# Fitting a helical minibinder to a HutD family protein

How can a helical binder cover a surface that mixes nonpolar strands with exposed charges? This site, on a HutD family protein from Acetobacteraceae, sets alanines, valines and aromatic rings among arginines and aspartates, so both shape and charge need matching.

Target sequence: MSVALIPHASLAVIPWRNGAGRKADIATGPGWQVGYAWLDQDAPFSDYAGHDRIITLIDGRGFELRFPTHTLAVRQLHRPAAFDGGWPTQCRILGGPCMVLNAMTERARHTGGVRVIEAADMQGVDAADTEALFLVVLRGQLGVTAGGATVAAGPRDALRITGPATLTGDATLAVIRIAPA

Starting binder, 92 residues: NIAEILSLLSKFFSGPEFAFFIGSQLDLYRDIKGRSGKATKRERKNDKKNLLFTILLFLKFASRSKRFSKKQRKEARKMIKIVRKELRKLRR

Predicted structure:
Amino acid sequence: MSVALIPHASLAVIPWRNGAGRKADIATGPGWQVGYAWLDQDAPFSDYAGHDRIITLIDGRGFELRFPTHTLAVRQLHRPAAFDGGWPTQCRILGGPCMVLNAMTERARHTGGVRVIEAADMQGVDAADTEALFLVVLRGQLGVTAGGATVAAGPRDALRITGPATLTGDATLAVIRIAPA
Amino acid sequence: NIAEILSLLSKFFSGPEFAFFIGSQLDLYRDIKGRSGKATKRERKNDKKNLLFTILLFLKFASRSKRFSKKQRKEARKMIKIVRKELRKLRR
Repeated sequence: MSVALIPHASLAVIPWRNGAGRKADIATGPGWQVGYAWLDQDAPFSDYAGHDRIITLIDGRGFELRFPTHTLAVRQLHRPAAFDGGWPTQCRILGGPCMVLNAMTERARHTGGVRVIEAADMQGVDAADTEALFLVVLRGQLGVTAGGATVAAGPRDALRITGPATLTGDATLAVIRIAPA
Repeated sequence: NIAEILSLLSKFFSGPEFAFFIGSQLDLYRDIKGRSGKATKRERKNDKKNLLFTILLFLKFASRSKRFSKKQRKEARKMIKIVRKELRKLRR
């Protein structure tokens, strides 16, 4: 089936070794990963040299990412923030624990992106065999139909798309596409 | 300016494998412009710096990687100069 539901309730939540947060993988592949992270305390991020990183705030009051050259404030829900995973990064929590959607890709192997799109603005979705495509429900309810079967997803559920599908419902989606470079 | 840089990206990295990436950069630019009442002047300046730094990362990689055409590598090198000029403006 060209649509695979990844319910948020099924994800294994694992603490970081430094105790400052938790993570849950939605999916991983050669040179890329997509998942949730909980930013529980101020802490440096791990070094991911050679990776492009995109995080999207999905719960909490926000945080700052402090780089040697500038500070990026991430305070608005559902607004992707892109940065170099190899930048020295200090995270400062602005109010209380935050939950983010994290997408990381090796720059040498992939071109990736995260776009936040209303399902009503999409006619359908498809992924080439060389791509990885995920839909993450940020708000609302989504139906995804492929081969005559419909898969339902609610907030924080993810779906992997491997072929043509159509979308129904009133939902705000994080669309994560990972393609060869 | 940033809009010109994004236009050049669209022109020289026009294949379907880049369309989603380019779209995501445009989304980030539009978000910076649309947040004027919700973000301080300093926050918007930092957002512009960040966008330019991430574009610069792509261009530096593209300029040296054989996964890109000879023309794309050449245009990436030209665009690097433009991005660096815009970054210098934001230090003021």

All structures and binding effects here are computed, and however believable, none has been measured. Each step changes the binder and is compared with the reference, the best design so far. Binder helices 2 and 3 face the target.

## R35S/N46E/N50T

How does the starting design take R35S/N46E/N50T? Computed binding drops sharply. In the reference, binder R35 rests on target Q76, while binder N46 and N50 hydrogen-bond to the target's T71 backbone and to its H70 and A82 backbone, respectively. The variant has no reliable pose, so the loss cannot be traced to one change.

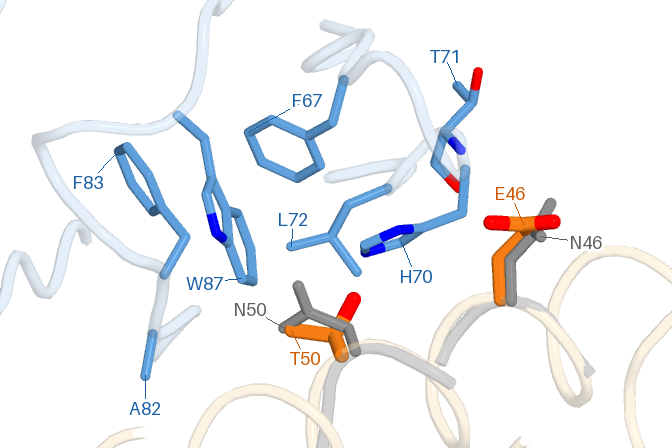
N50T and N46E overlaid on the earlier pose near target H70, T71 and A82, with old side chains gray, new ones orange and target residues blue. In every panel, a dashed line is a polar contact in that particular model; the text counts only contacts that most of the models share.

## D47S/F61L/R67H

What follows from D47S/F61L/R67H? The variant ranks far worse. Binder D47 only grazes target L72, but binder F61 covers target R107 and A108, and binder R67 hydrogen-bonds to the A108 backbone. Shorter side chains may fall short of this patch, though no dependable complex emerges to show it.

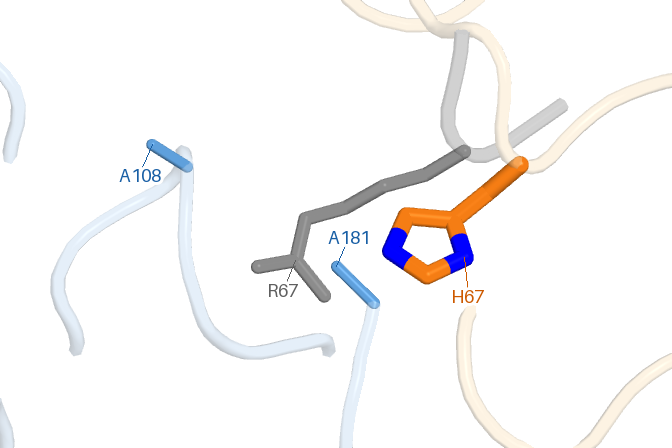
R67H overlaid on the earlier pose beside target A108 and A181.

## E17R/D27S/F61L

And if F61L comes with E17R/D27S? This is computed to be strongly unfavorable, with the pose uncertain. Binder E17 makes little contact, whereas binder D27 forms a salt bridge with target R115 that serine cannot reproduce. The added positive charge or smaller residue 61 could also matter.

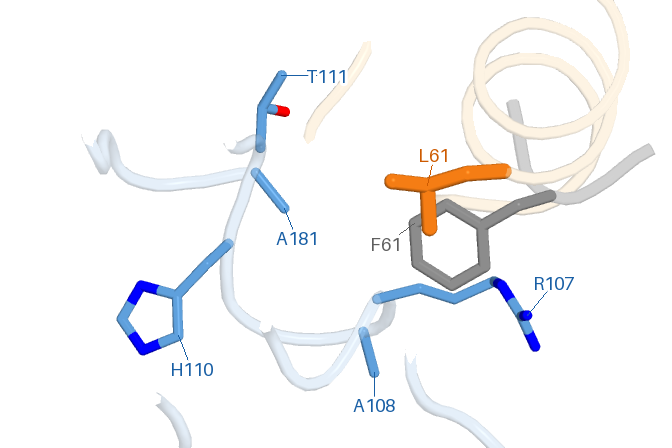
F61L near target R107, A108 and H110.

## R35P/N46Q/N50D

How does R35P/N46Q/N50D fare? It ranks much worse and finds no settled pose. Proline can disrupt helix 2, and aspartate at binder position 50 cannot donate a hydrogen bond to the target's A82 backbone as asparagine can. Either may contribute.

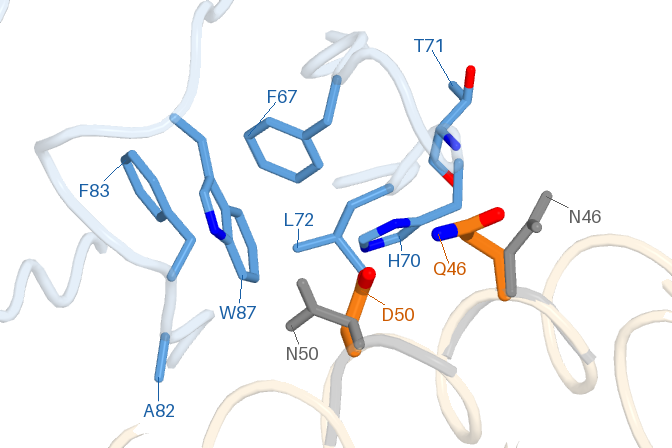
N50D and N46Q overlaid on the earlier pose near target H70, T71 and A82.

## S24K/D27E/D31N

What does S24K/D27E/D31N do? Computed binding goes far down. Binder D27 and D31 originally pair with target R115 and R79. D31N removes a negative charge and S24K adds a positive one near R115, a plausible mismatch, though the modelled placement is too uncertain to confirm it.

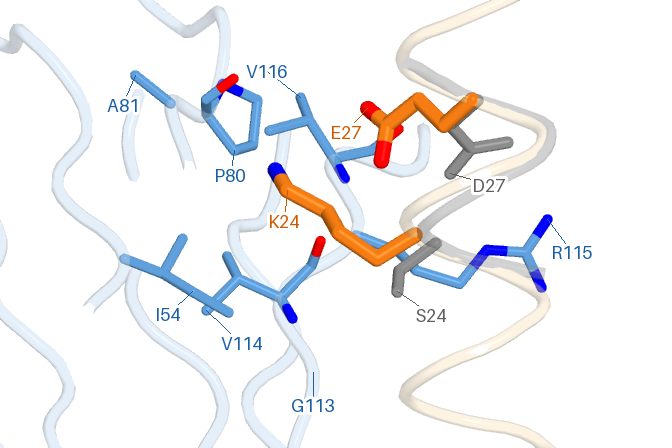
S24K and D27E overlaid on the earlier pose near target V114, R115 and V116.

## N46E/N50T

What about N46E/N50T, with binder R35 left alone? The pair also ranks far worse, again without a trustworthy pose. R35S is therefore not needed for the loss, which points to the asparagine replacements along target H70 to L72.

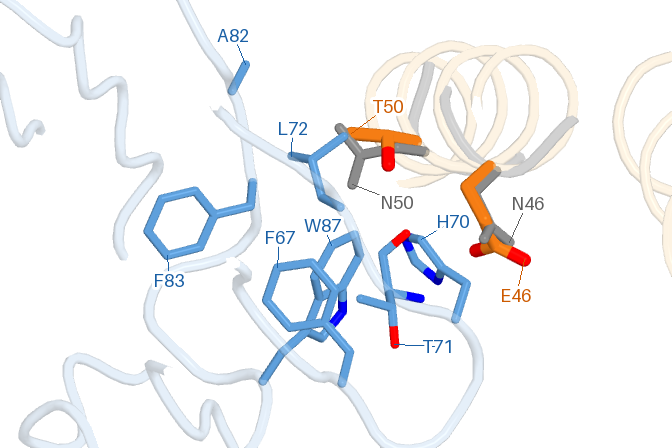
N50T and N46E overlaid on the earlier pose beside target H70, T71 and L72.

## G23L/L57F

Where does G23L/L57F lead? Computed binding falls steeply. Binder G23 barely reaches target R115, and binder L57 sits against target D84 and R107. Both replacements add bulk, so crowding is possible, but there is no credible pose to inspect.

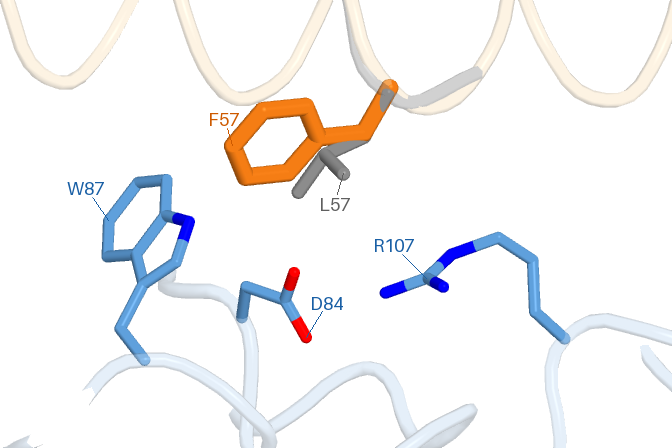
L57F overlaid on the earlier pose among target D84, W87 and R107.

## N46E/F61R

How does N46E/F61R compare? Computed binding goes up, and this becomes the reference. Binder E46 trades the asparagine's hydrogen bond to target T71 for packing on target A73 and a salt bridge with target R75. Binder R61 still lies against target R107, despite their like charges, and now pairs with target D52 and D84.

The pose shifts: binder S24 gains a hydrogen bond to the target's V114 backbone, binder N50 now bonds to the target's A73 backbone, and binder E43 loses its bridge to target R75. Complementary charges probably help, though neither change is isolated. With N46E accepted here, N50T looks the likelier problem in the earlier pair.

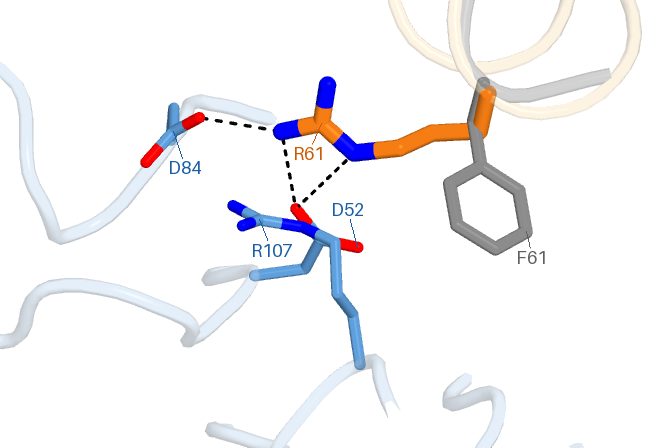
F61R among target D52, D84 and R107, with the old binder overlaid on the new pose.

## D27Y/N50W

What happens with the aromatic pair D27Y/N50W? It is computed to be very unfavorable, leaving the placement unresolved. Tyrosine cannot keep the salt bridge to target R115, and tryptophan may be too large for the spot beside target L72 and A73.

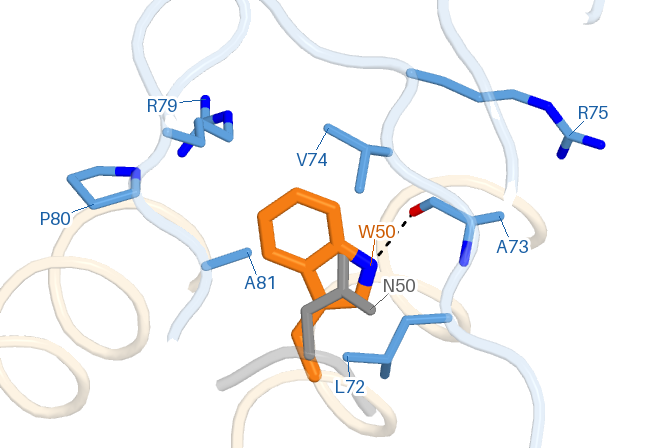
N50W near target L72, A73 and V74.

## E17P/K60E/R67K

What comes of E17P/K60E/R67K? The variant ranks worse. Binder positions 17 and 60 have little or no target contact before or after. Binder K67 only brushes target A181, where arginine packed, and binder T54 loses its packing on target A82. These small differences do not identify a cause.

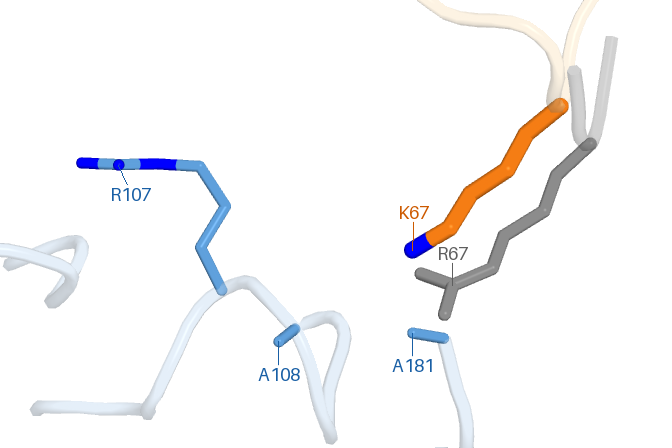
R67K beside target R107, A108 and A181.

## G23Q/S24A/R67K

And R67K within G23Q/S24A/R67K? This is computed to be favorable and is carried forward as the reference. Binder Q23 packs on target R115, which glycine hardly reached. Binder A24 stays against R115 but gives up serine's hydrogen bond, and binder K67 keeps the contact with target A181.

Further along, binder D31 and I32 gain contacts with target R79, and binder R35 bonds to the target's L77 backbone. Better coverage of the arginines and a steadier helix 2 may explain the gain, but the credit belongs to the set.

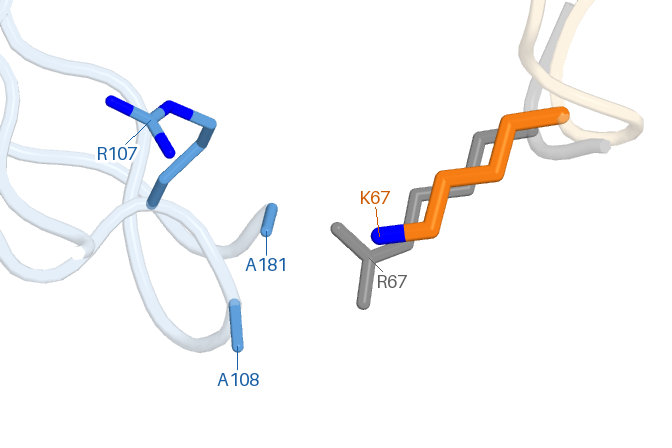
R67K near target R107, A108 and A181.

## F53R/T54S

What is the effect of F53R/T54S? Computed binding declines sharply, and no convincing pose remains. In the reference, binder F53 covers target H70 and L72, while binder T54 packs on target A82 and bonds to its backbone. Both changes reduce nonpolar surface, which may matter here.

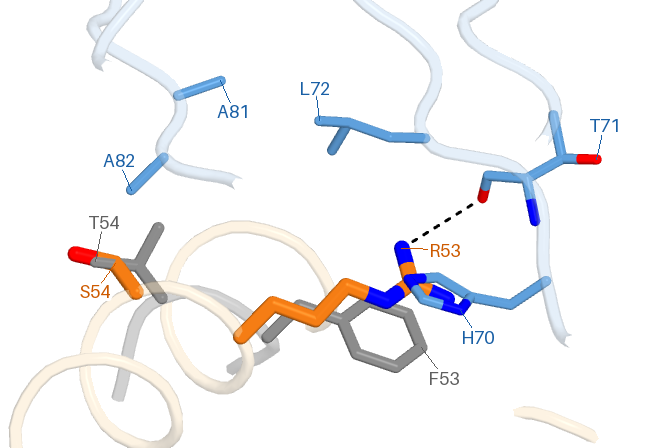
F53R and T54S beside target H70, L72 and A82.

## L28V/F53R/T54S

What if L28V joins F53R/T54S? Computed binding is about level with the reference, which stays. Binder V28 keeps target R79 but loses P80, binder R53 keeps target H70 but loses L72, and binder S54 scarcely touches target A82. Binder R35 gains a hydrogen bond to target Q76. The contacts do not clearly explain the recovery, but F53 and T54 are evidently not indispensable.

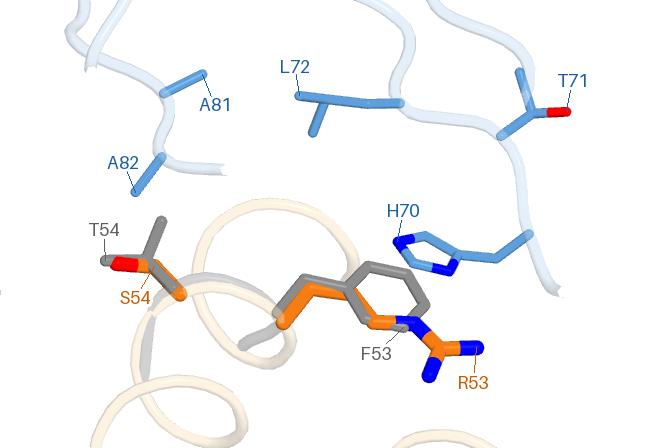
F53R and T54S, in the variant with L28V, near target H70, L72 and A82.

## D27E/R42M

How does D27E/R42M rank? About the same, so neither change is kept. Binder E27 preserves the bridge to target R115 and also reaches target I117. Binder M42 removes a positive charge near target R75 but makes little contact. Either acid seems to serve at position 27, suggesting that S24K or D31N drove the earlier loss involving D27E.

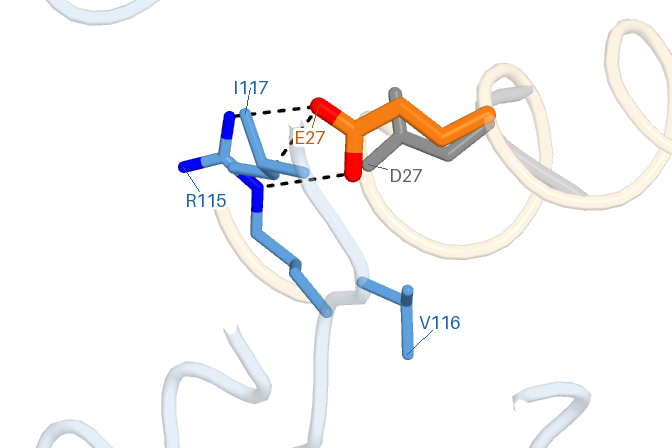
D27E beside target R115, V116 and I117.

## I32D/E46Q/F53L

What results from I32D/E46Q/F53L? It ranks far worse. Binder D32 loses isoleucine's packing on target R79 and forms no salt bridge in return. Binder Q46 bonds to the target's A73 backbone but no longer pairs with R75, and binder L53 keeps target H70 while losing L72. The pose shifts, costing binder D31 and R35 hydrogen bonds to the same target loop. A looser hold on that loop is a reasonable inference.

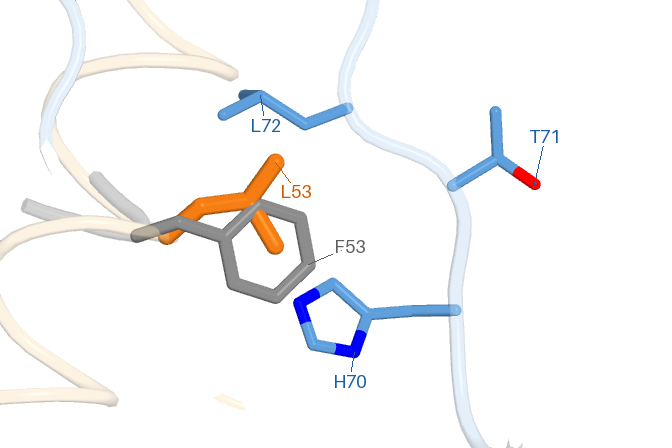
F53L beside target H70, T71 and L72.

## L28Y/E43D/N50K

How does the reference respond to L28Y/E43D/N50K? Computed binding goes down a long way, with no well-defined pose. Binder E43 has little contact to lose. Tyrosine may crowd target R79 and P80, where binder L28 fits, and lysine replaces the compact amide bonded to the target's A73 backbone with a long positive side chain.

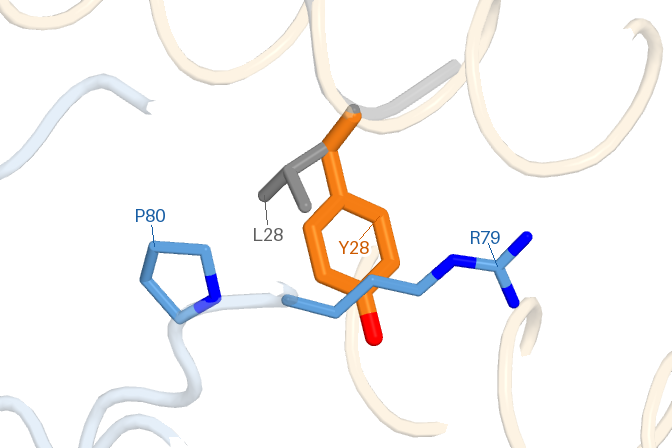
L28Y overlaid on the earlier pose beside target R79 and P80.

## The resulting design

The best design carries G23Q/S24A/N46E/F61R/R67K. It ranks better than the start, and its interface is predicted with confidence.

Its sequence: NIAEILSLLSKFFSGPEFAFFIQAQLDLYRDIKGRSGKATKRERKEDKKNLLFTILLFLKRASRSKKFSKKQRKEARKMIKIVRKELRKLRR

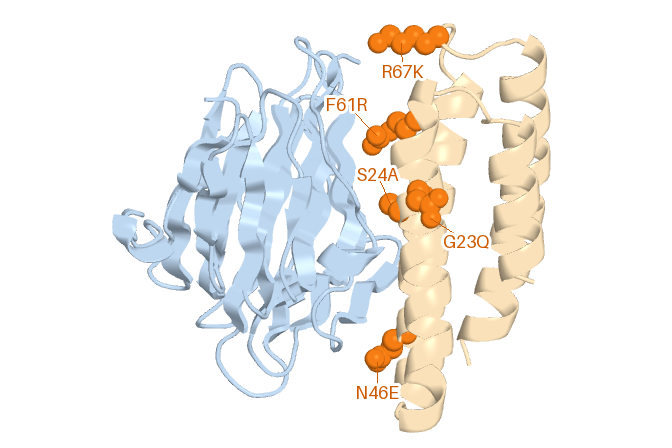
The whole final complex, with the target pale blue, the binder pale orange and side chains that differ from the start as orange spheres.

## What this target wants

The predictions favor matching charges locally: an acid at binder position 27 for target R115, binder D31 and D47 for target R79, binder E46 for target R75, and binder R61 for target D52 and D84.

Packing supports these pairs. Binder F20 lies across target G113 to R115, V175 and R177, with binder Q23 and A24 against R115. Binder L28 and I32 cover target R79, and binder L57 meets target F83 and W87. Binder F53 and T54 cover target L72 and A82, though they can be replaced when L28V is also present.

The predictions also favor the small hydrogen-bonding asparagine at binder position 50, since every variant replacing it ranks far worse. They argue against removing the acids at binder positions 27, 31 and 46, and against aromatic bulk at 28, 50 or 57. Each of these warnings comes from combined changes, so it is a lead to test individually.